Changing a minibinder against a Desulfopila GntR family regulator

Our target was a DNA-binding transcriptional regulator of the GntR family from Desulfopila, possibly just one domain of it.

Target sequence: MLQNDKLIIEQPVPMRKQVYEHLRTQILNRTIEPSSRLVEAQIAKEIGISRTPVREALHLLEKDGFLESLPRVGYCVKKLAWDELDEIFEIRRVNELLACRWAMQKIDDIQLEKLERNLEKVKDGLRKDEPDIFLHYDEEFHEIIFEVAGSRHLFEICQQLRRLMLRYRAASIKSHETVKVALQGHETILQCLRSRDERGLEEAMTAHLEFSKQDIRKEALSGDIQE

Starting minibinder: MTKRLRDMTPGEAGDEIMRSFGGDISPQEFMLLFRVWKILKRAPDDPEERRRRYARLAENLGVSEEEVEAADRALREHPKWRR

The predicted pose of the binder on its target:
């Protein structure tokens, strides 16, 4: 008997996603400069596709903090002010510390092992001269902690603020030395979670976040951030 | 009236460390200075607790205790600390 169950087959990457990744890459590597205007029709013409997937990609880039919509201008590549960077990191510190404290009280051996494996993946990447894998494992490390904290609202807040910083973190995380120091920060956080050291956790998270901010300032800047 | 290092928020202290200790300090040097600043701010009058935390910090960062003590000295000698 012919059994033709409806299988939802994941299509090849949707056109909007391909446009999104293409533009995101150009923003991250500065092929498209900060404050540059992105015009839907021009992009559609240059790529040779319809305007709809371009419009959808531009909306996603705005949602993810790469673009901003300005009245009568359209979409522009977002330019971060120093005051805005400081503000975001202060809000992140408060919320991420709360998530870490709640996670510390709930985290079990299985979840600690997940974090340990995450650190080993980064160490393996450094050994293979592939420090750029850190961005993925950094996202995973914090996501595990935020999930363990057990609050959907706190999880969403923490993730949203981290997405706003994605462009700047990707641009700053390029060297073995930077990744090594960030990895040491994750190792310290994991040690504090394992030993239930609340004071050490607060100190380690605070230092890790400030390091990330200063690394963005130092490594990503060539006049990009307004005073 | 310049704000004292011990009275700064973490963000202000991070900015001041980068400004005062030069734009070319390494990622490791920044982390060391910032971690020592945090320890000094929290327990300014408990030298035994500081020494224990410095030993743990040295182990965690893979640096010598002499390097941690040098960072402590640099912060304590900073013009904005002693005021």
């Amino acid at each position: 008997m012919l059994q033709n169950d409806k299988l939802i087959i994941e299509q090849p990457v949707p056109m909007r996603k391909q446009v999104y990744e293409h533009l995101r890459t150009q923003i991250l590597n500065r092929t498209i400069e900060p404050s540059s205007r992105l015009v839907e029709a021009q992009i559609a013409k240059e790529i040779g596709i319809s305007r709809t997937p371009v419009r959808e990609a531009l909306h996603l880039l705005e949602k993810d903090g790469f673009l901003e919509s300005l009245p009568r201008v359209g979409y522009c590549v977002k330019k971060l002010a120093w005051d805005e960077l400081d503000e975001i990191f202060e809000i992140r510190r408060v919320n991420e510390l709360l998530a870490c404290r709640w996670a510390m009280q709930k985290i079990d051996d299985i979840q600690l092992e997940k974090l340990e494996r995450n650190l080993e993946k980064v160490k393996d990447g450094l050994r293979k001269d592939e420090p750029d894998i850190f961005l993925h494992y950094d996202e995973e490390f914090h996501e595990i902690i935020f999930e363990v904290a057990g609050s959907r609202h706190l999880f969403e807040i923490c993730q949203q603020l981290r997405r706003l910083m994605l462009r700047y973190r990707a641009a700053s995380i390029k060297s073995h030395e930077t990744v090594k120091v960030a990895l040491q920060g994750h190792e310290t956080i994991l040690q504090c979670l394992r030993s239930r050291d609340e004071r050490g956790l607060e100190e380690a998270m605070t230092a890790h976040l400030e390091f990330s901010k200063q690394d963005i300032r130092k490594e990503a800047l060539s006049g990009d951030i307004q005073e | 009236m310049t704000k004292r290092l011990r009275d700064m928020t973490p963000g202000e202290a991070g900015d001041e460390i980068m400004r005062s200790f030069g734009g070319d300090i390494s990622p490791q040097e920044f982390m060391l200075l910032f971690r020592v600043w945090k320890i000094l701010k929290r327990a300014p009058d408990d030298p035994e607790e500081r020494r224990r935390r410095y030993a743990r910090l040295a182990e965690n960062l893979g640096v010598s205790e002499e390097e941690v003590e040098a960072a402590d000295r640099a912060l304590r000698e900073h013009p904005k600390w002693r005021r």

However plausible they seem, the structures and binding effects that follow were computed, and none was measured.

In the first round, the binder had glutamine 28 changed to leucine and asparagine 60 to glutamine, and for binding to the target the pair was predicted to be beneficial. Gln28, on the binder's second helix, had only grazed the target's Glu177, Val181 and Gln184, whereas leucine settled against Val181. On the third helix, Asn60 had hardly reached the target's Gln184 and Thr188, and the longer glutamine rested on Thr188. Either closer fit could have helped. Both changes went into the running best.

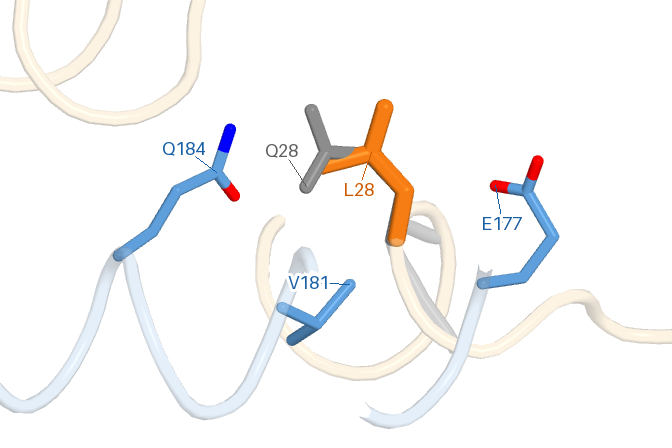
Glutamine 28 to leucine near Glu177, Val181 and Gln184, with the old side chain in gray, the new one in orange and the target's residues in blue. Dashes in these pictures mark polar contacts in a single prediction; some don't hold up in repeat predictions, and the text doesn't count them.

Next came phenylalanine 30 to lysine, and predicted binding was far worse than that of the running best. From the second helix, Phe30 had lain against the target's Glu210, Phe211 and Gln214. With lysine, no reliable bound arrangement emerged. You might expect a positive charge to suit Glu210, but the site apparently needed the broad, nonpolar ring more. We kept Phe30.

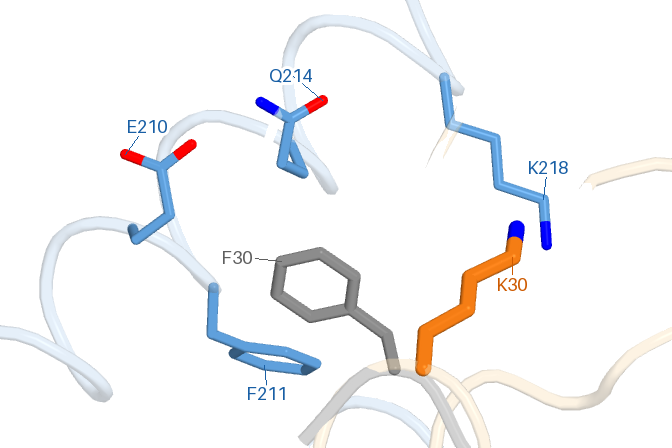
Phenylalanine 30 to lysine, laid onto the earlier design's pose, with the target's Glu210, Phe211, Gln214 and Lys218.

For leucine 28 to methionine, the prediction was essentially unaltered binding. Methionine leaned on the target's Val181 just as leucine had, which suggested that either of these medium-sized hydrophobic side chains could cover the valine. Leucine stayed.

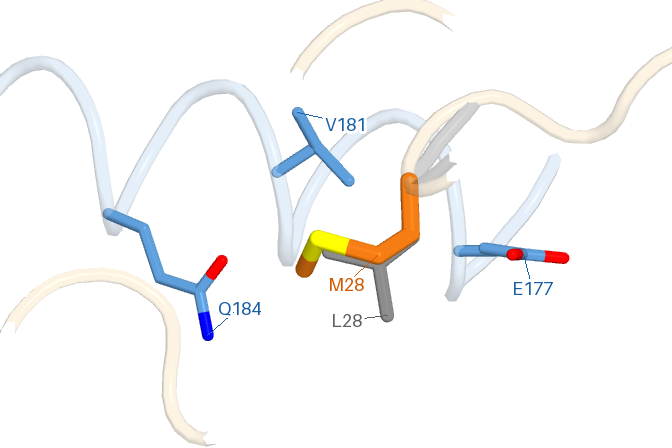
Leucine 28 to methionine beside the target's Glu177, Val181 and Gln184.

The sequence containing phenylalanine 34 to glycine and arginine 35 to histidine was predicted to bind much more loosely. Both positions lay on the second helix, where Phe34 had covered the target's Thr206, Ala207 and Glu210, and Arg35 had touched Ala207. The variant could not be placed on the target with confidence. Glycine removes the whole side chain and tends to destabilize helices, while histidine has less reach than arginine, so either could have contributed. Neither was kept.

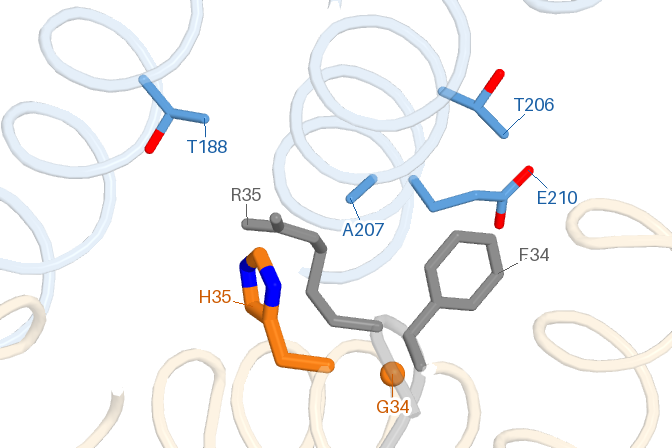
Phenylalanine 34 to glycine and arginine 35 to histidine, with the target's Thr188, Thr206, Ala207 and Glu210.

With glycine 14 to glutamate and leucine 28 to phenylalanine, the computed affinity declined sharply. Gly14, on the first helix, had sat just within reach of the target's Glu210 and Gln214, and Leu28 had rested on Val181. Again there was no trustworthy complex to inspect. A glutamate might have crowded that space and repelled Glu210, or a rigid ring might have fitted poorly where leucine and methionine had served. We dropped both.

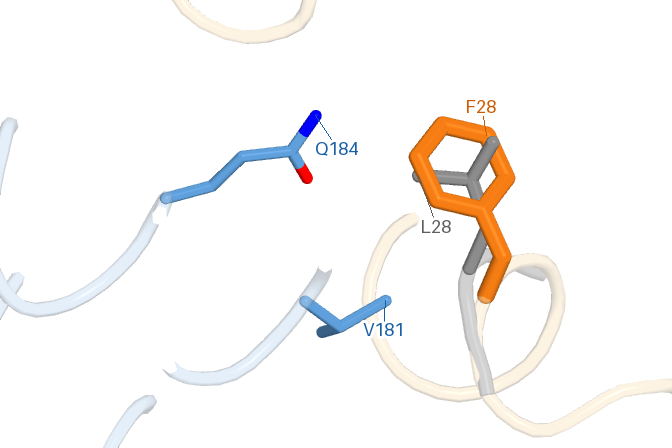
Leucine 28 to phenylalanine, laid onto the earlier design's pose, near the target's Val181 and Gln184.

In the following round, phenylalanine 34 to alanine with arginine 53 to serine was predicted to be strongly detrimental. Arg53, on the third helix, had formed a salt bridge with the target's Glu203 while sitting near the like-charged Arg199. The variant's position on the target was uncertain. Alanine suits a helix but offers only a methyl group in place of the ring over Thr206, Ala207 and Glu210, so lost packing was a plausible cause, though serine's share was unknown. The running best stood.

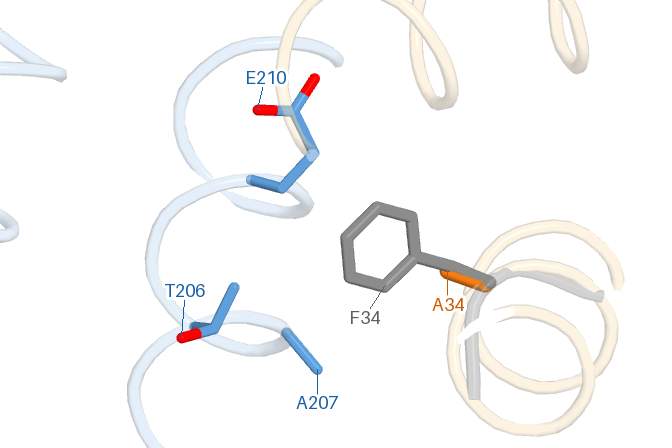
Phenylalanine 34 to alanine, laid onto the earlier design's pose, facing the target's Thr206, Ala207 and Glu210.

After lysine 38 to glutamine, modelled binding was far better than that of the running best. Lys38, on the second helix, had made a salt bridge with the target's Glu202 and lain against Glu203. Glutamine gave up the bridge, stayed against Glu203 and formed a hydrogen bond to that residue's backbone. Notice the trade. An exposed salt bridge competes with water and often contributes little, so a neutral amide meeting a well-placed backbone group was probably worth more. Gln38 joined the running best.

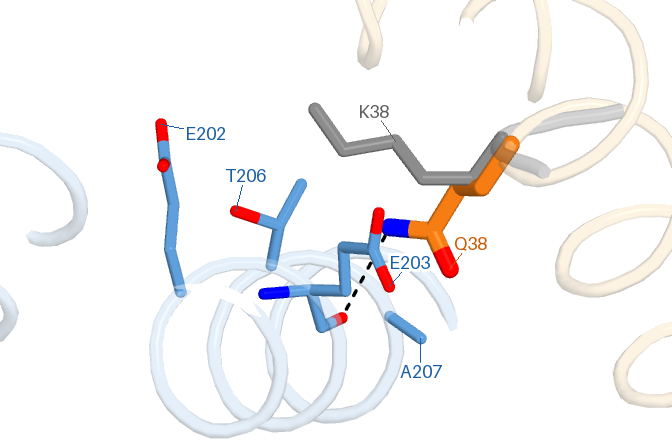
Lysine 38 to glutamine among the target's Glu202, Glu203, Thr206 and Ala207.

For phenylalanine 30 to histidine with phenylalanine 34 to glutamate, the calculation gave severely impaired binding. His30 still met the target's Phe211 and Gln214 but lost Glu210. Glu34 still met Ala207 and Glu210, but lost Thr206 and put a negative charge beside that target glutamate. Thinner packing and repulsion probably both mattered, although this round could not separate the changes. The phenylalanines remained.

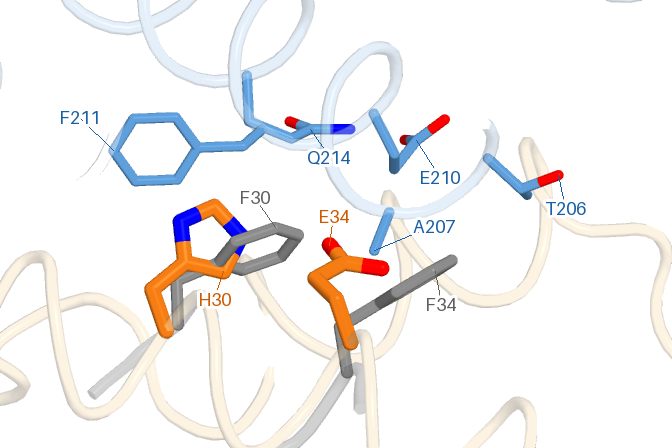
Phenylalanine 30 to histidine and phenylalanine 34 to glutamate, with the target's Thr206, Ala207, Glu210, Phe211 and Gln214.

The sequence containing isoleucine 25 to leucine and arginine 53 to alanine was predicted to bind more tightly. Residue 25, in the loop between the first two helices, made the same backbone hydrogen bond to the target's Lys218 before and after. Ala53 had no lasting contact with the target, so both the bridge to Glu203 and the repulsion from Arg199 were gone. Relieving that repulsion may have helped, but we could not credit either change alone. Since Arg53 proved dispensable here, the earlier loss with serine more likely came from removing Phe34. Leu25 and Ala53 were carried forward.

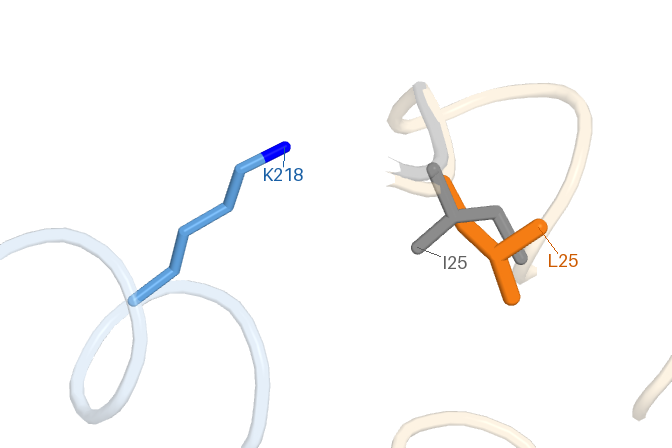
Isoleucine 25 to leucine next to the target's Lys218.

With arginine 35 to lysine and arginine 42 to alanine, the expected affinity declined. Lys35 preserved the contact with the target's Ala207. Farther along the second helix, Arg42 had bridged to the target's Glu203 and lain against Arg199 despite their like charges, whereas alanine only brushed Arg199. Elsewhere, the binder's Glu49 lost its salt bridge with Arg199, and its Gln60 gained a hydrogen bond to Thr188. The lost contacts pointed toward position 42, without proving it responsible. Both arginines were retained.

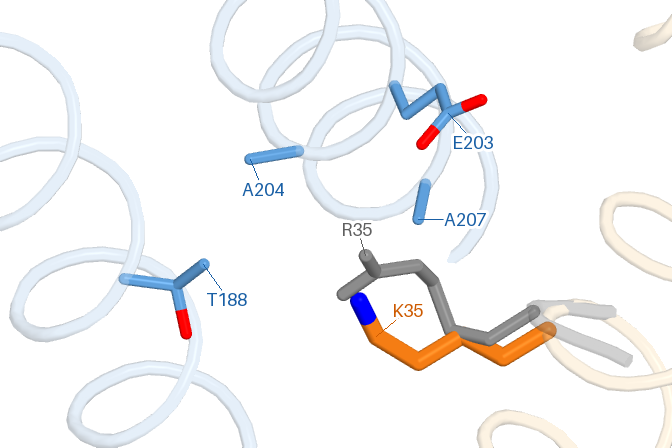
Arginine 35 to lysine, with the target's Thr188, Glu203, Ala204 and Ala207.

Then we had leucine 25 to glycine, which was predicted to be about neutral for binding. The hydrogen bond to the target's Lys218 survived, as it could, since it came from the binder's backbone. The side chain seemed to add little, which also hinted that Ala53 had been the useful half of the earlier pair. Leu25 stayed in place.

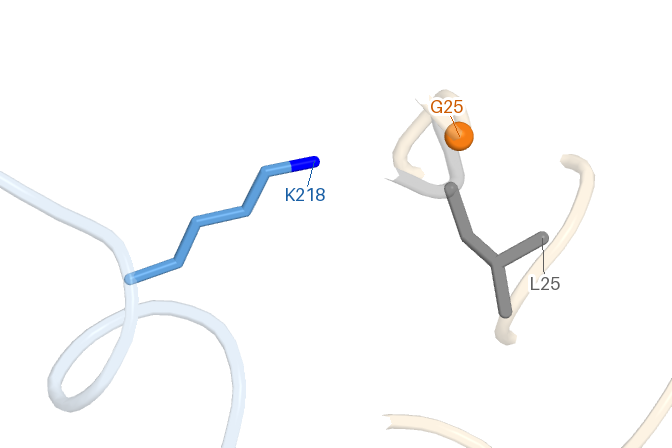
Leucine 25 to glycine beside the target's Lys218.

After phenylalanine 34 to glutamate and glutamine 38 to aspartate, computed binding was much worse than that of the running best. No convincing bound structure was found. Phe34 had packed against the target's Glu210 and Gln38 against Glu203, so each change brought acid toward acid. Aspartate is also shorter than glutamine and, when charged, cannot donate a hydrogen bond as the amide can. Neither change was adopted.

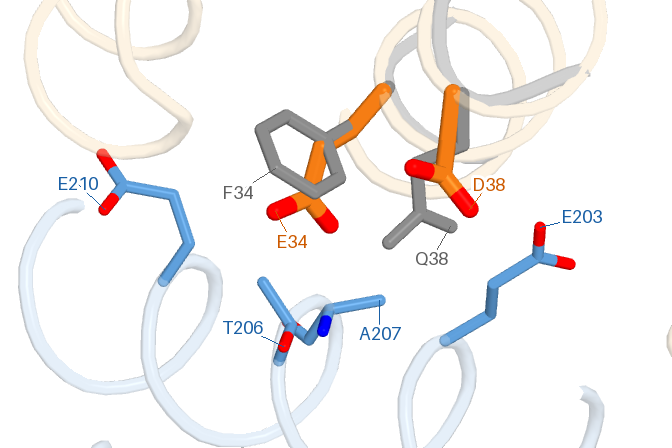
Phenylalanine 34 to glutamate and glutamine 38 to aspartate, laid onto the earlier design's pose, with the target's Glu203, Thr206, Ala207 and Glu210.

For aspartate 24 to lysine with proline 27 to alanine, the prediction was little change in binding. In the loop, Asp24 had scarcely touched the target's Lys218, and lysine found no steady partner. Early in the second helix, Ala27 kept proline's contacts with the target's Glu177, Val181 and Phe211, losing only Thr178. A small nonpolar side chain seemed sufficient there. We stayed with the running best.

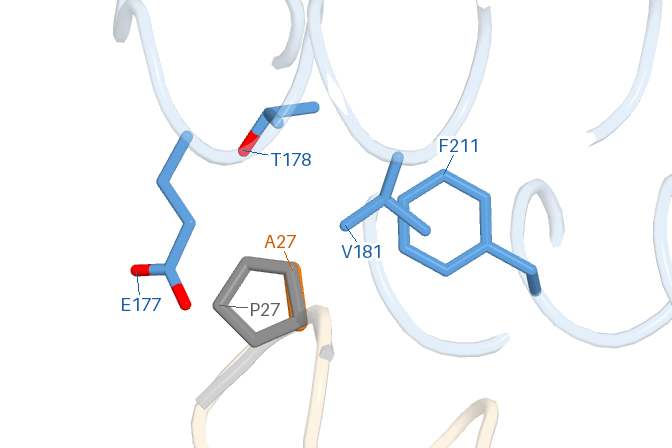
Proline 27 to alanine, with the target's Glu177, Thr178, Val181 and Phe211.

The sequence containing proline 10 to alanine and glutamine 38 to alanine was expected to bind more loosely. Pro10, on the first helix, had rested on the target's Thr206, while alanine only skimmed Thr206 and Glu210. Ala38 lost both the packing on the target's Glu203 and the hydrogen bond to its backbone. That fitted the value we had seen in glutamine, though the looser contact at position 10 could also have counted. Both changes were set aside.

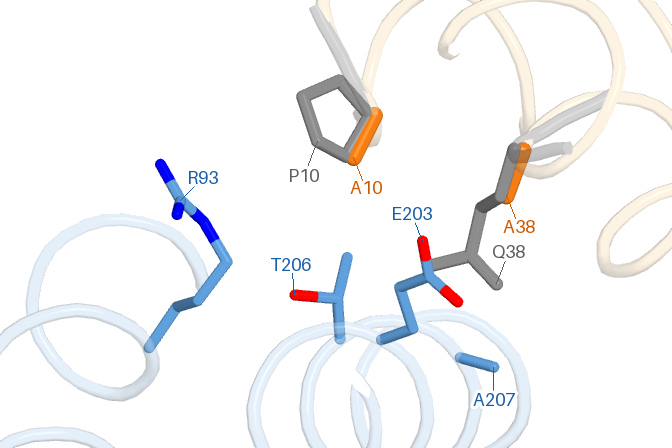
Proline 10 to alanine and glutamine 38 to alanine, with the target's Arg93, Glu203, Thr206 and Ala207.

With proline 10 to glutamine and serine 26 to alanine, the modelled affinity held roughly steady. Gln10 lay against the target's Thr206 as proline had, suggesting that the ring itself was not required. In the loop, Ser26 had only faintly touched the target's Glu177, and alanine was similarly marginal to Glu177 and Lys218. Neither change was taken up.

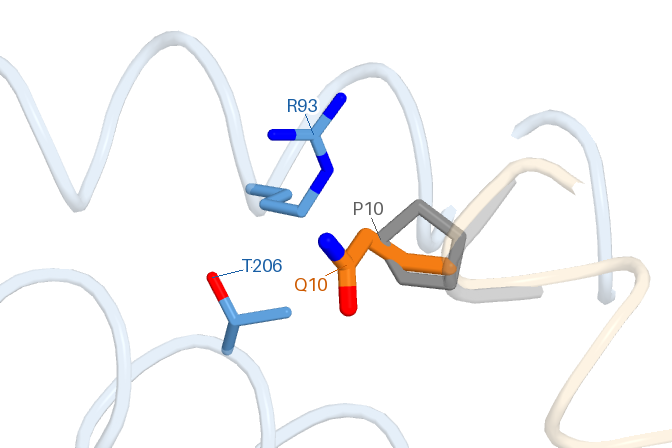
Proline 10 to glutamine near the target's Arg93 and Thr206.

So the best design overall came from the ninth round, carrying Leu25, Leu28, Gln38, Ala53 and Gln60. It had a confidently modelled interface and was predicted to bind far better than the starting design.

Final sequence: MTKRLRDMTPGEAGDEIMRSFGGDLSPLEFMLLFRVWQILKRAPDDPEERRRAYARLAEQLGVSEEEVEAADRALREHPKWRR

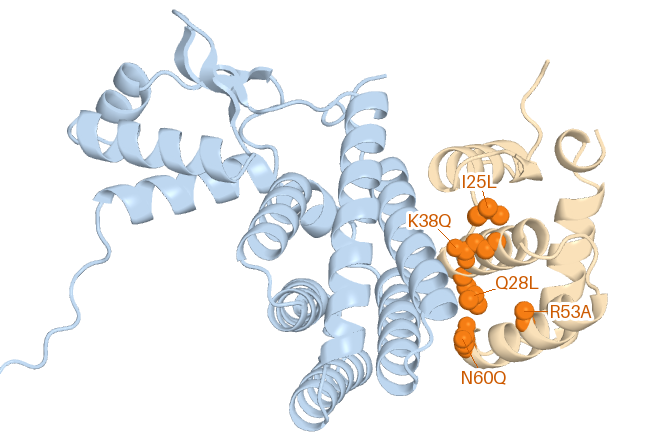
The whole final complex, with the target in pale blue, the binder in pale orange and the side chains that differ from the start as orange spheres.

What, then, did this target want? The predictions favored a hydrophobic face on the binder's second helix, with Phe30 and Phe34 covering the target from Thr206 to Gln214. Every variant that replaced either ring with something small, polar or charged fared far worse. Around the target's Val181, they favored leucine or methionine at binder position 28 and accepted proline or alanine at 27. At position 38 they favored a neutral amide able to reach the backbone of the target's Glu203, and this was the only gain traced to a single change.

On weaker evidence from paired changes, the predictions favored keeping the binder's Arg42, a small Ala53, and a side chain at position 10 that reached the target's Thr206. Position 25 seemed to need only its backbone. The binder's Met31, packed on Val181, Ala207 and Phe211, and its Asp15, bridged to Lys213 and Arg217, also formed part of the interface but were never tested. Above all, the predictions argued against giving up the two rings, and for caution with new acidic side chains facing the target's Glu203 and Glu210.